Side-chain swaps in an antibody Fv against YaaA

The target is the S4 domain-containing protein YaaA, from the Terrabacteria group: MKTIYIHSEYITLGQLLKFAGIIRNGGEAKSYLATHEVKVNGEFDNRRGRKLRDGDQVFIDNKDFLIKNNVCTE

The starting binder is an antibody Fv with these heavy-chain and light-chain variable domains: VH: EVQLVESGGGLVQPGGSLRLSCAASGFTISTGNIHWVRQAPGKGLEWVAGIILITGITYYADSVKGRFTISADTSKNTAYLQMNSLRAEDTAVYYCARGDVSNPIAFGYWGQGTLVTVSS VL: DIQMTQSPSSLSASVGDRVTITCRASQDIEDELAWYQQKPGKAPKLLISWATSLQSGVPSRFSGSGSGTDFTLTISSLQPEDFATYYCQQGYDYPFTFGQGTKVEIK

Modelled complex:
Amino acid sequence: MKTIYIHSEYITLGQLLKFAGIIRNGGEAKSYLATHEVKVNGEFDNRRGRKLRDGDQVFIDNKDFLIKNNVCTE
Amino acid sequence: EVQLVESGGGLVQPGGSLRLSCAASGFTISTGNIHWVRQAPGKGLEWVAGIILITGITYYADSVKGRFTISADTSKNTAYLQMNSLRAEDTAVYYCARGDVSNPIAFGYWGQGTLVTVSS
Amino acid sequence: DIQMTQSPSSLSASVGDRVTITCRASQDIEDELAWYQQKPGKAPKLLISWATSLQSGVPSRFSGSGSGTDFTLTISSLQPEDFATYYCQQGYDYPFTFGQGTKVEIK
Repeated sequence: MKTIYIHSEYITLGQLLKFAGIIRNGGEAKSYLATHEVKVNGEFDNRRGRKLRDGDQVFIDNKDFLIKNNVCTE
Repeated sequence: EVQLVESGGGLVQPGGSLRLSCAASGFTISTGNIHWVRQAPGKGLEWVAGIILITGITYYADSVKGRFTISADTSKNTAYLQMNSLRAEDTAVYYCARGDVSNPIAFGYWGQGTLVTVSS
Repeated sequence: DIQMTQSPSSLSASVGDRVTITCRASQDIEDELAWYQQKPGKAPKLLISWATSLQSGVPSRFSGSGSGTDFTLTISSLQPEDFATYYCQQGYDYPFTFGQGTKVEIK
């Protein structure tokens, strides 16, 4: 399980795909999601704009990612 | 605070090698993507290389492919640019830059740069 | 590779002027465009990402517009501290590429 630290309330599934290098460009996000199974919290989700928040678990490319909000203050 | 500090620049002859370091503090480098961007004296910015630390994928500009290698040592919180077979046109200030998951298309944090001069 | 062309290469303007800098991509890059300001001897500073999103701490006189291939950075009322060189950069595809820069001089 790899942890993705965010500083905002959420990121999109498309942003995660690009950040992790699963896609090279934003144009590939729609094609990737149409041809690959992606799960958010155990449920299939193919929306590029899907909002991912603290605690969400994302399954992509046979890898699990955990979204954590990285609060700059404790 | 997030900081990136480059080091390892200097004067080198054509055909020589240098290794640049990018030491990160205020964040763990695996939480972002690290890039090298260079600027020849009086010229514009040129992206050189990038590493996606969470997956280990690397990318290179055609001008440096096969000669430069980007890497990272997460135990030292440091990224590197190994530059081999250096040419005069590689003379530039080399910046280390960081993108994050919220903004993977751009560089929100930059170091102050390290000068590499390739001259006989 | 995606080529980024800035216009103009340089300009001179007075304090208070509205300044417009354009950037054209050689192919559709959607909104994956950033703008940077660089002062002499300093690293670039990110002003705008995603074509229009102002970075935290950047004055509201800076704005970005455009999508696809044509993009604009606007400074609504030029200030003395805005003397700098401005770069656009696409993050749509590797290699990431920059425009050649626009030098803004204050009269």

Residues are numbered sequentially along each chain, not by an antibody convention. Nothing here has been measured: all structures and effects on binding are computed.

The site has a hydrophobic side and a positively charged side. In the starting model, the heavy-chain loops cover the first, around target Ile4, Ile6, Ile11, Phe19 and Ala20. The light-chain loops meet the second, forming salt bridges with target Lys18, Arg24 and Arg48. Each candidate is made from, and compared with, the best design so far, called the parent.

Candidate 1 is heavy-chain S102G, in CDR-H3, where the Ser102 backbone hydrogen-bonds to target Gln15. Does this variant hold the target more tightly?

Result: Seemingly not; its predicted grip loosens, and the parent stays. Glycine keeps the backbone bond, so the cost may lie in a more flexible loop.

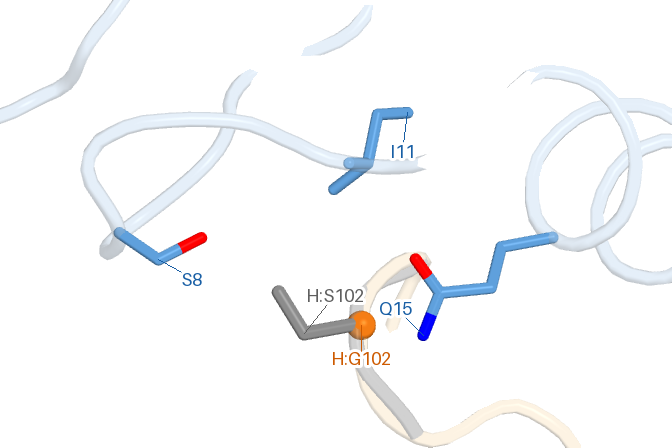
Heavy-chain S102G, with the old side chain in gray, the new in orange, and target Ser8, Ile11 and Gln15 in blue. Throughout, dashed lines are the polar contacts of just the one model drawn; a bond that most other predictions lack is treated as absent in the text.

Candidate 2 is heavy-chain G99Q, at a CDR-H3 glycine that only grazes target Phe19. Would it be preferred over the parent?

Result: Yes, it is predicted to bind better and becomes the parent. Gln99 still only grazes Phe19, but heavy-chain Pro104 now rests against target Gln15. The glutamine may help indirectly by settling the loop.

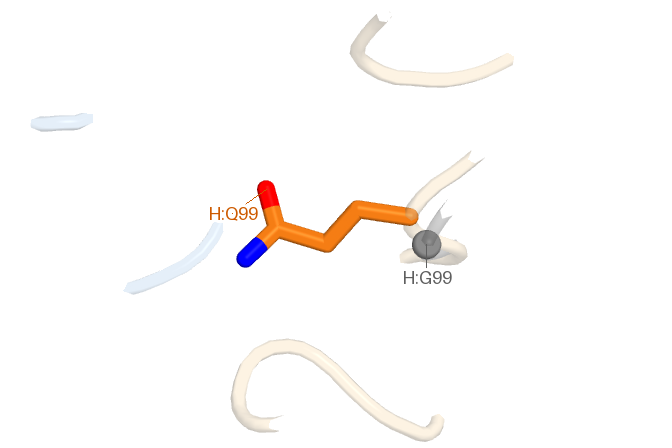
Heavy-chain G99Q, with no target residue near enough to draw.

Candidate 3 is heavy-chain D100N. Asp100, in CDR-H3, brushes target His7 and Phe19. Should someone ordering this variant expect better or worse binding?

Result: Neither; predicted binding is about the same, and the parent stays. Asn100 brushes only Phe19. Light-chain Tyr92 gains a hydrogen bond to the target Gly27 backbone, while heavy-chain Pro104 loses its contact with target Gln15. The negative charge appears dispensable.

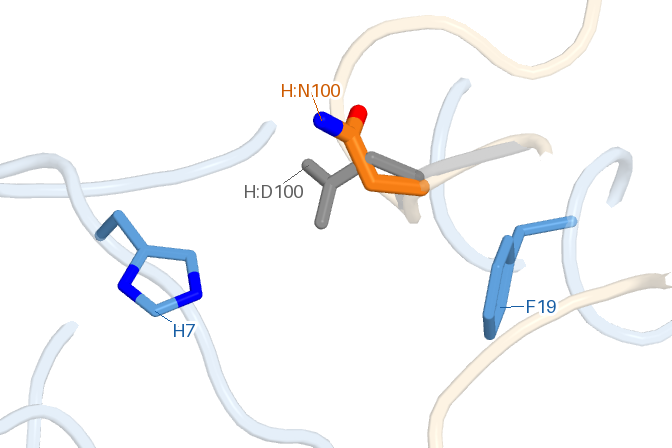
Heavy-chain D100N beside target His7 and Phe19.

Candidate 4 is heavy-chain T31F, in CDR-H1, where Thr31 lies against target Tyr5. Does the swap tighten the binder's hold?

Result: Seemingly not; the modelled grip stays similar, and threonine remains. Phe31 also lies against Tyr5, and its aromatic ring apparently adds little.

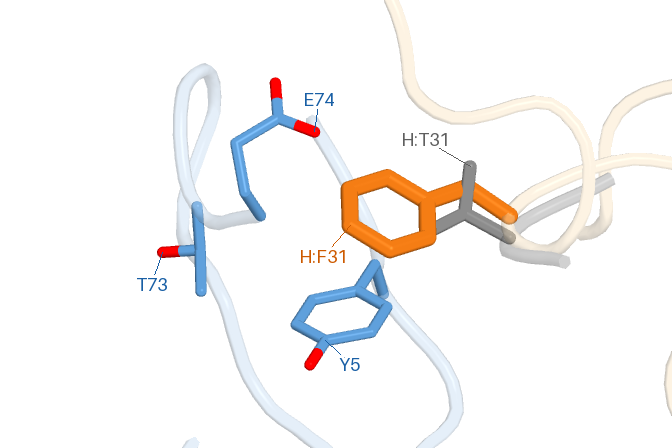
Heavy-chain T31F with target Tyr5, Thr73 and Glu74.

Candidate 5 is heavy-chain V101W. Val101, in CDR-H3, nestles among target Ile4, Ile6, Ile11 and Phe19. Would tryptophan be preferred for engaging this patch?

Result: No, the parent is predicted to bind far better and is kept. The variant has no reliable modelled placement on the target. Tryptophan is hydrophobic like the patch, but probably too large for the space.

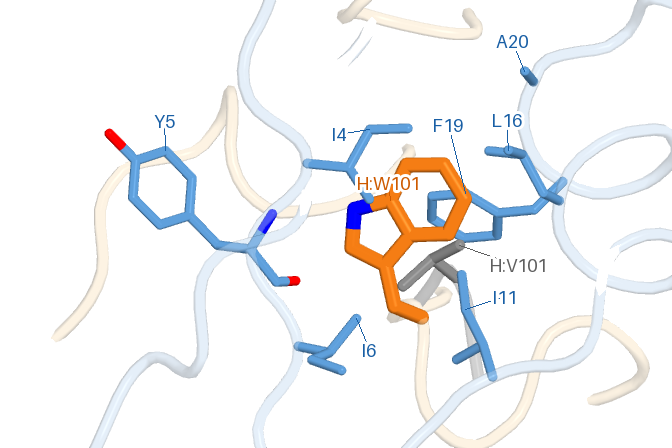
Heavy-chain V101W among target residues including Ile4, Ile6, Ile11 and Phe19.

Candidate 6 combines heavy-chain Q99Y+V101L+P104D with light-chain Y92T. Heavy-chain Gln99 grazes target Phe19, Val101 occupies the hydrophobic patch, and Pro104 contacts target Gln15, Lys18 and Phe19. Light-chain Tyr92 touches target Asn25 and bonds through its backbone to target Lys18. Is binding better or worse?

Result: Far worse; predicted binding drops sharply, and no swap is kept. With no trustworthy model of the complex and several simultaneous changes, this candidate cannot show which is responsible.

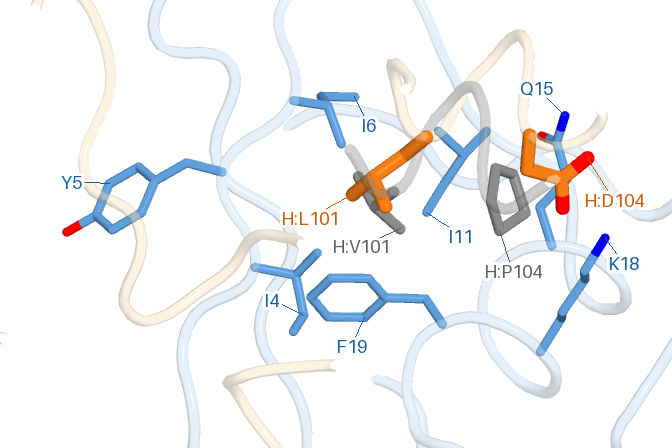
Heavy-chain V101L+P104D near target Ile4, Ile6, Ile11, Gln15, Lys18 and Phe19.

Candidate 7 is heavy-chain R98F, at the base of CDR-H3, where Arg98 has only glancing contact with target His7. Does this variant hold on more tightly?

Result: Seemingly not; its predicted grip loosens greatly, so arginine stays. Phe98 makes no consistent target contact, and heavy-chain Pro104 parts from target Gln15. Such small changes hardly explain the loss; arginine may support the loop's shape.

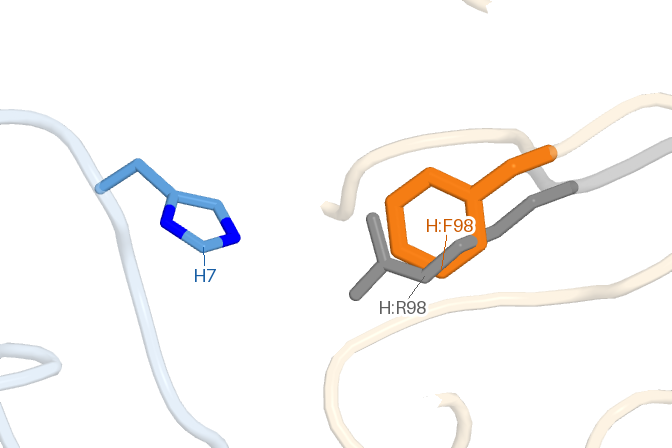
Heavy-chain R98F beside target His7.

Candidate 8 is heavy-chain D100S, shortening the aspartate that brushes target His7 and Phe19. Would it be chosen over the parent?

Result: No; neither is predicted to bind better, and the parent stays. Ser100 brushes Phe19, and light-chain Tyr92 again gains a hydrogen bond to the target Gly27 backbone. Position 100 seems tolerant of small polar residues.

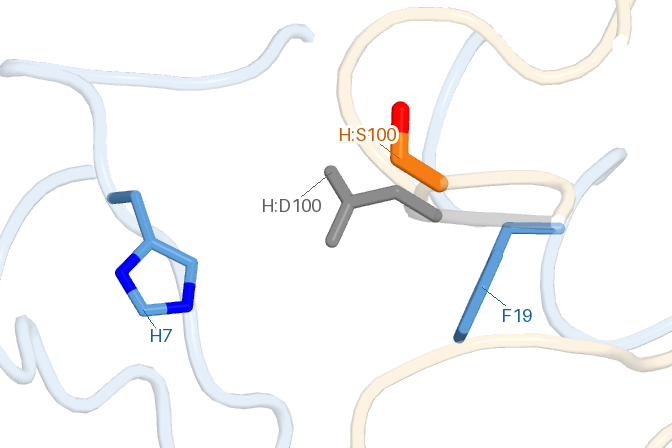
Heavy-chain D100S with target His7 and Phe19.

Candidate 9 joins heavy-chain D100Q+V101Y to light-chain E32I+D93N. Heavy-chain Asp100 skirts the hydrophobic patch and Val101 sits in it. Light-chain Glu32 and Asp93 form salt bridges with target Lys18 and Arg24, respectively. Should binding rise or fall?

Result: Predicted binding falls steeply, and the parent is retained. No dependable bound arrangement emerges. Crowding by tyrosine and removal of the acidic partners are plausible causes that cannot be separated here.

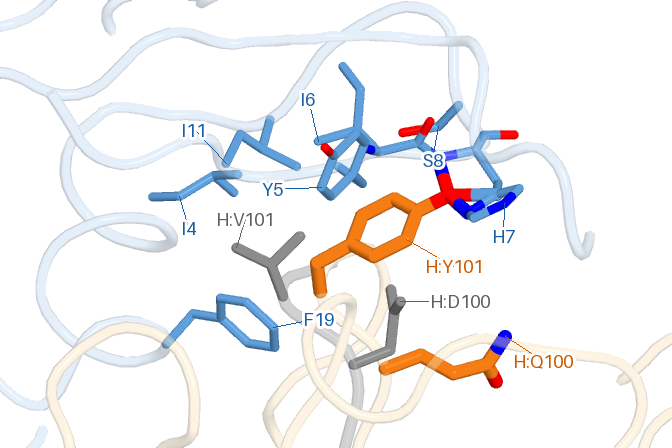
Heavy-chain D100Q+V101Y near target Ile4, Ile6, His7, Ile11 and Phe19.

Candidate 10 is light-chain Y92T alone, in CDR-L3. Tyr92 leans on target Asn25, and its backbone hydrogen-bonds to target Lys18. Does threonine give a firmer hold?

Result: Seemingly not; the computed hold is far weaker, and tyrosine stays. Thr92 keeps the same partners, so the contacts do not explain the drop.

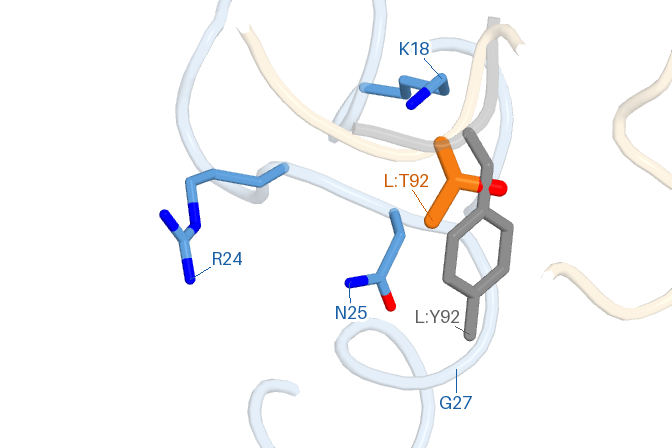
Light-chain Y92T with target Lys18, Arg24, Asn25 and Gly27.

Candidate 11 combines heavy-chain I57N with light-chain Y92Q+D93Y+Y94E. Ile57, in CDR-H2, touches target Gly21. In CDR-L3, Tyr92 meets target Lys18 and Asn25, while the Asp93 side chain and Tyr94 backbone engage target Arg24. Would this variant be preferred?

Result: No, the parent is predicted to bind better and stays. Light-chain Gln92 now meets target Gly26, Tyr93 touches target Asn25, and Glu94 forms a salt bridge with target Arg24 and a backbone bond to Asn25. Heavy-chain Asn57 has no lasting contact, and nearby Thr55 loses its bond to the target Ala20 backbone. The CDR-H2 losses may outweigh the new contacts, though no swap is isolated.

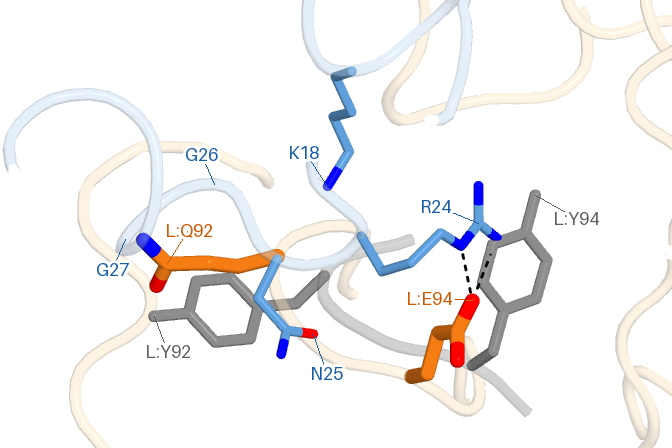
Light-chain Y92Q+Y94E with target Lys18, Arg24, Asn25, Gly26 and Gly27.

Candidate 12 is heavy-chain V101L alone, adding one carbon to the residue amid target Ile4, Ile6, Ile11 and Phe19. Would ordering it bring better or worse binding?

Result: Far worse; predicted binding drops sharply, and valine remains. As with tryptophan, the complex cannot be modelled with confidence. Even a modestly longer, differently branched side chain appears to fit poorly.

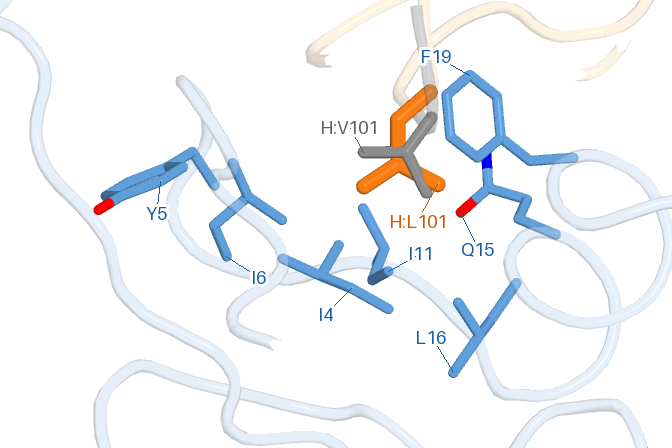
Heavy-chain V101L among target residues including Ile4, Ile6, Ile11 and Phe19.

Candidate 13 is heavy-chain I52L, in CDR-H2, where Ile52 presses against target Ala20. Does this variant grip more tightly?

Result: Seemingly yes; predicted binding improves, and it becomes the parent. Leu52 lightly touches target Lys18, Phe19, Ala20 and Gly21. These faint contacts do not clearly explain the gain, though moving the side chain's branch may ease the fit.

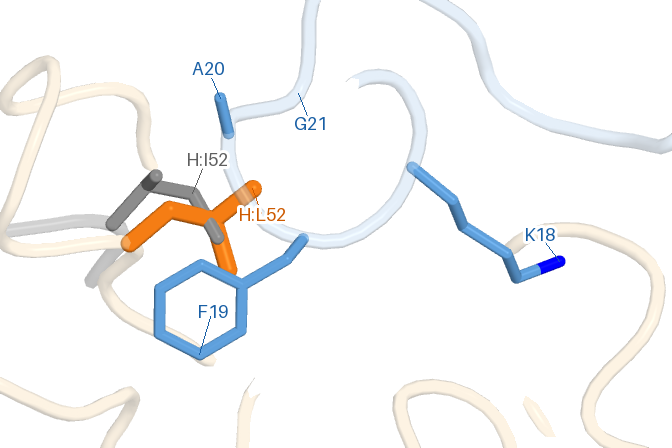
Heavy-chain I52L beside target Lys18, Phe19, Ala20 and Gly21.

Candidate 14 is heavy-chain V101M. In the new parent, Val101 contacts target Ile4, Ile11 and Phe19. Would methionine be preferred?

Result: No, the parent is expected to bind better and is kept. Met101 reaches target Ile6, Ile11 and Phe19, and new contacts appear elsewhere, including light-chain Trp50 against target Gln15. However, heavy-chain Ser102 loses its bond to Gln15, and Pro104 leaves target Gln15 and Lys18. Flexible methionine perhaps fits only by displacing the loop.

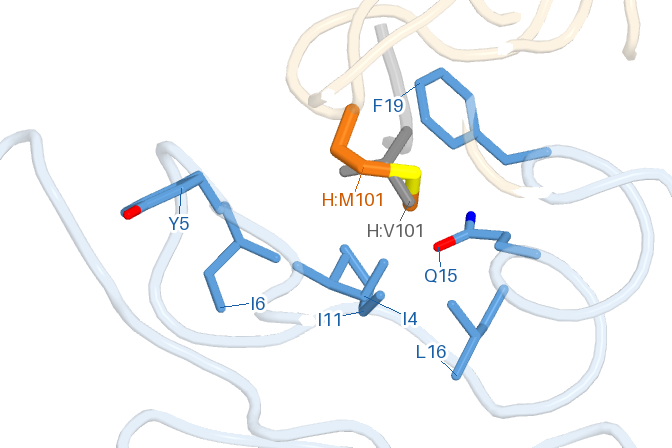
Heavy-chain V101M near target Ile4, Ile6, Ile11, Gln15 and Phe19.

Candidate 15 combines heavy-chain T31S+G32Y+V101S with light-chain D93N. Heavy-chain Thr31 touches target Tyr5, Gly32 grazes target Phe19, and Val101 occupies the hydrophobic patch. Light-chain Asp93 lies against target Arg24 in a salt bridge. Is binding better or worse than the parent's?

Result: Better; predicted binding improves, and all four swaps carry forward. Heavy-chain Ser31 keeps the Tyr5 contact, while Tyr32 rests against target His7 and hydrogen-bonds to it. Heavy-chain Ser101 touches Phe19 and bonds to the target Tyr5 backbone, and Ser102 trades target Gln15 for bonds to Ser8 and the His7 backbone. Light-chain Asn93 leaves Arg24 for target Asn25 and the Gly26 backbone. The new hydrogen bonds may more than repay the lost packing and salt bridge, but no single swap can be credited.

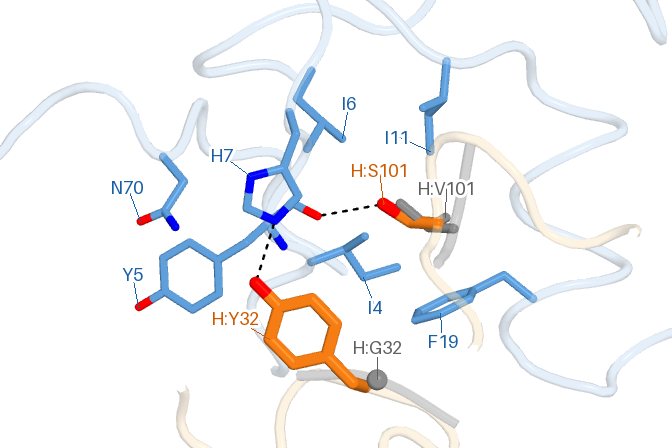
Heavy-chain G32Y+V101S with target residues including Tyr5, His7 and Phe19.

Candidate 16 is heavy-chain Y32R, replacing the CDR-H1 tyrosine that touches and hydrogen-bonds to target His7. Does arginine hold on more tightly?

Result: Seemingly not; the predicted grip loosens, and tyrosine stays. Arg32 exchanges His7 for a salt bridge with target Glu74. A charge pair at the target's possibly mobile end seems worth less than the ring's fit against histidine.

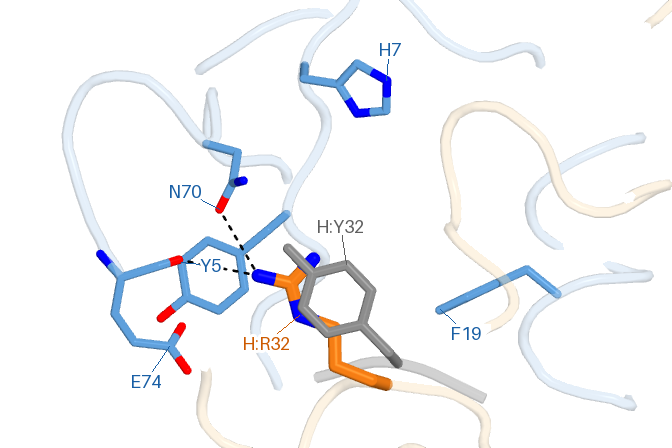
Heavy-chain Y32R with target Tyr5, His7, Phe19, Asn70 and Glu74.

Candidate 17 is heavy-chain P104F, in CDR-H3, where Pro104 lies against target Gln15, Lys18 and Phe19. Would it be preferred over the parent?

Result: No, the parent is predicted to bind far better and stays. Phe104 touches the same residues, but heavy-chain Ile54 loses target Phe19, light-chain Trp50 loses target Gln15, and light-chain Glu32 loses its salt bridge to target Arg48. The larger ring may wedge the partners apart, or the loop may need proline's rigidity.

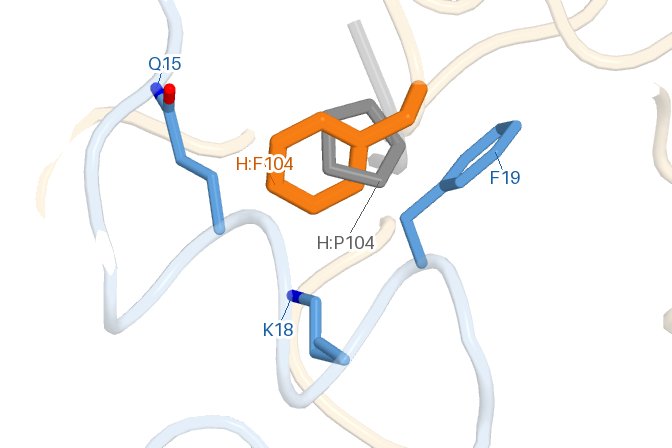
Heavy-chain P104F against target Gln15, Lys18 and Phe19.

The best design overall is candidate 15, which carries heavy-chain T31S+G32Y+I52L+G99Q+V101S and light-chain D93N. It is predicted to bind far better than the start, and its interface is modelled with confidence.

Its sequence is: VH: EVQLVESGGGLVQPGGSLRLSCAASGFTISSYNIHWVRQAPGKGLEWVAGILLITGITYYADSVKGRFTISADTSKNTAYLQMNSLRAEDTAVYYCARQDSSNPIAFGYWGQGTLVTVSS VL: DIQMTQSPSSLSASVGDRVTITCRASQDIEDELAWYQQKPGKAPKLLISWATSLQSGVPSRFSGSGSGTDFTLTISSLQPEDFATYYCQQGYNYPFTFGQGTKVEIK

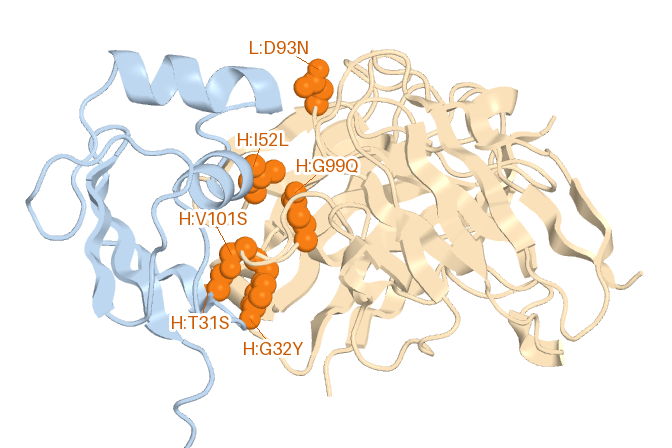
The whole final complex, with the target in pale blue, the binder in pale orange, and side chains that differ from the start as orange spheres.

Against this target, the predictions favor compact side chains around target Phe19: proline at heavy-chain 104 and a small residue at 101, either valine or, with its companion swaps, serine. They favor heavy-chain Tyr32 against target His7, and tyrosine at light-chain 92 beside target Gly26 and Gly27. Heavy-chain Leu52, Arg98 and Gln99 are preferred despite little direct contact, perhaps because they shape the loops.

The final model also uses heavy-chain Ile54 as a hydrophobic partner for target Ile4, Phe19 and Phe65, and heavy-chain Asn33, Thr55 and Ser102 as hydrogen-bond partners for the target backbone. Acidic light-chain Glu30 and Glu32 meet target Arg48, with Glu32 also reaching Lys18. Of these binder positions, only Ser102 is tested alone.

The predictions argue against leucine, methionine or tryptophan at heavy-chain 101, phenylalanine at 98 or 104, glycine at 102 and arginine at 32, and against threonine at light-chain 92. Heavy-chain 31 and 100 appear more forgiving. Overall, they favor close fit and well-placed hydrogen bonds over added hydrophobic bulk at the center of the site.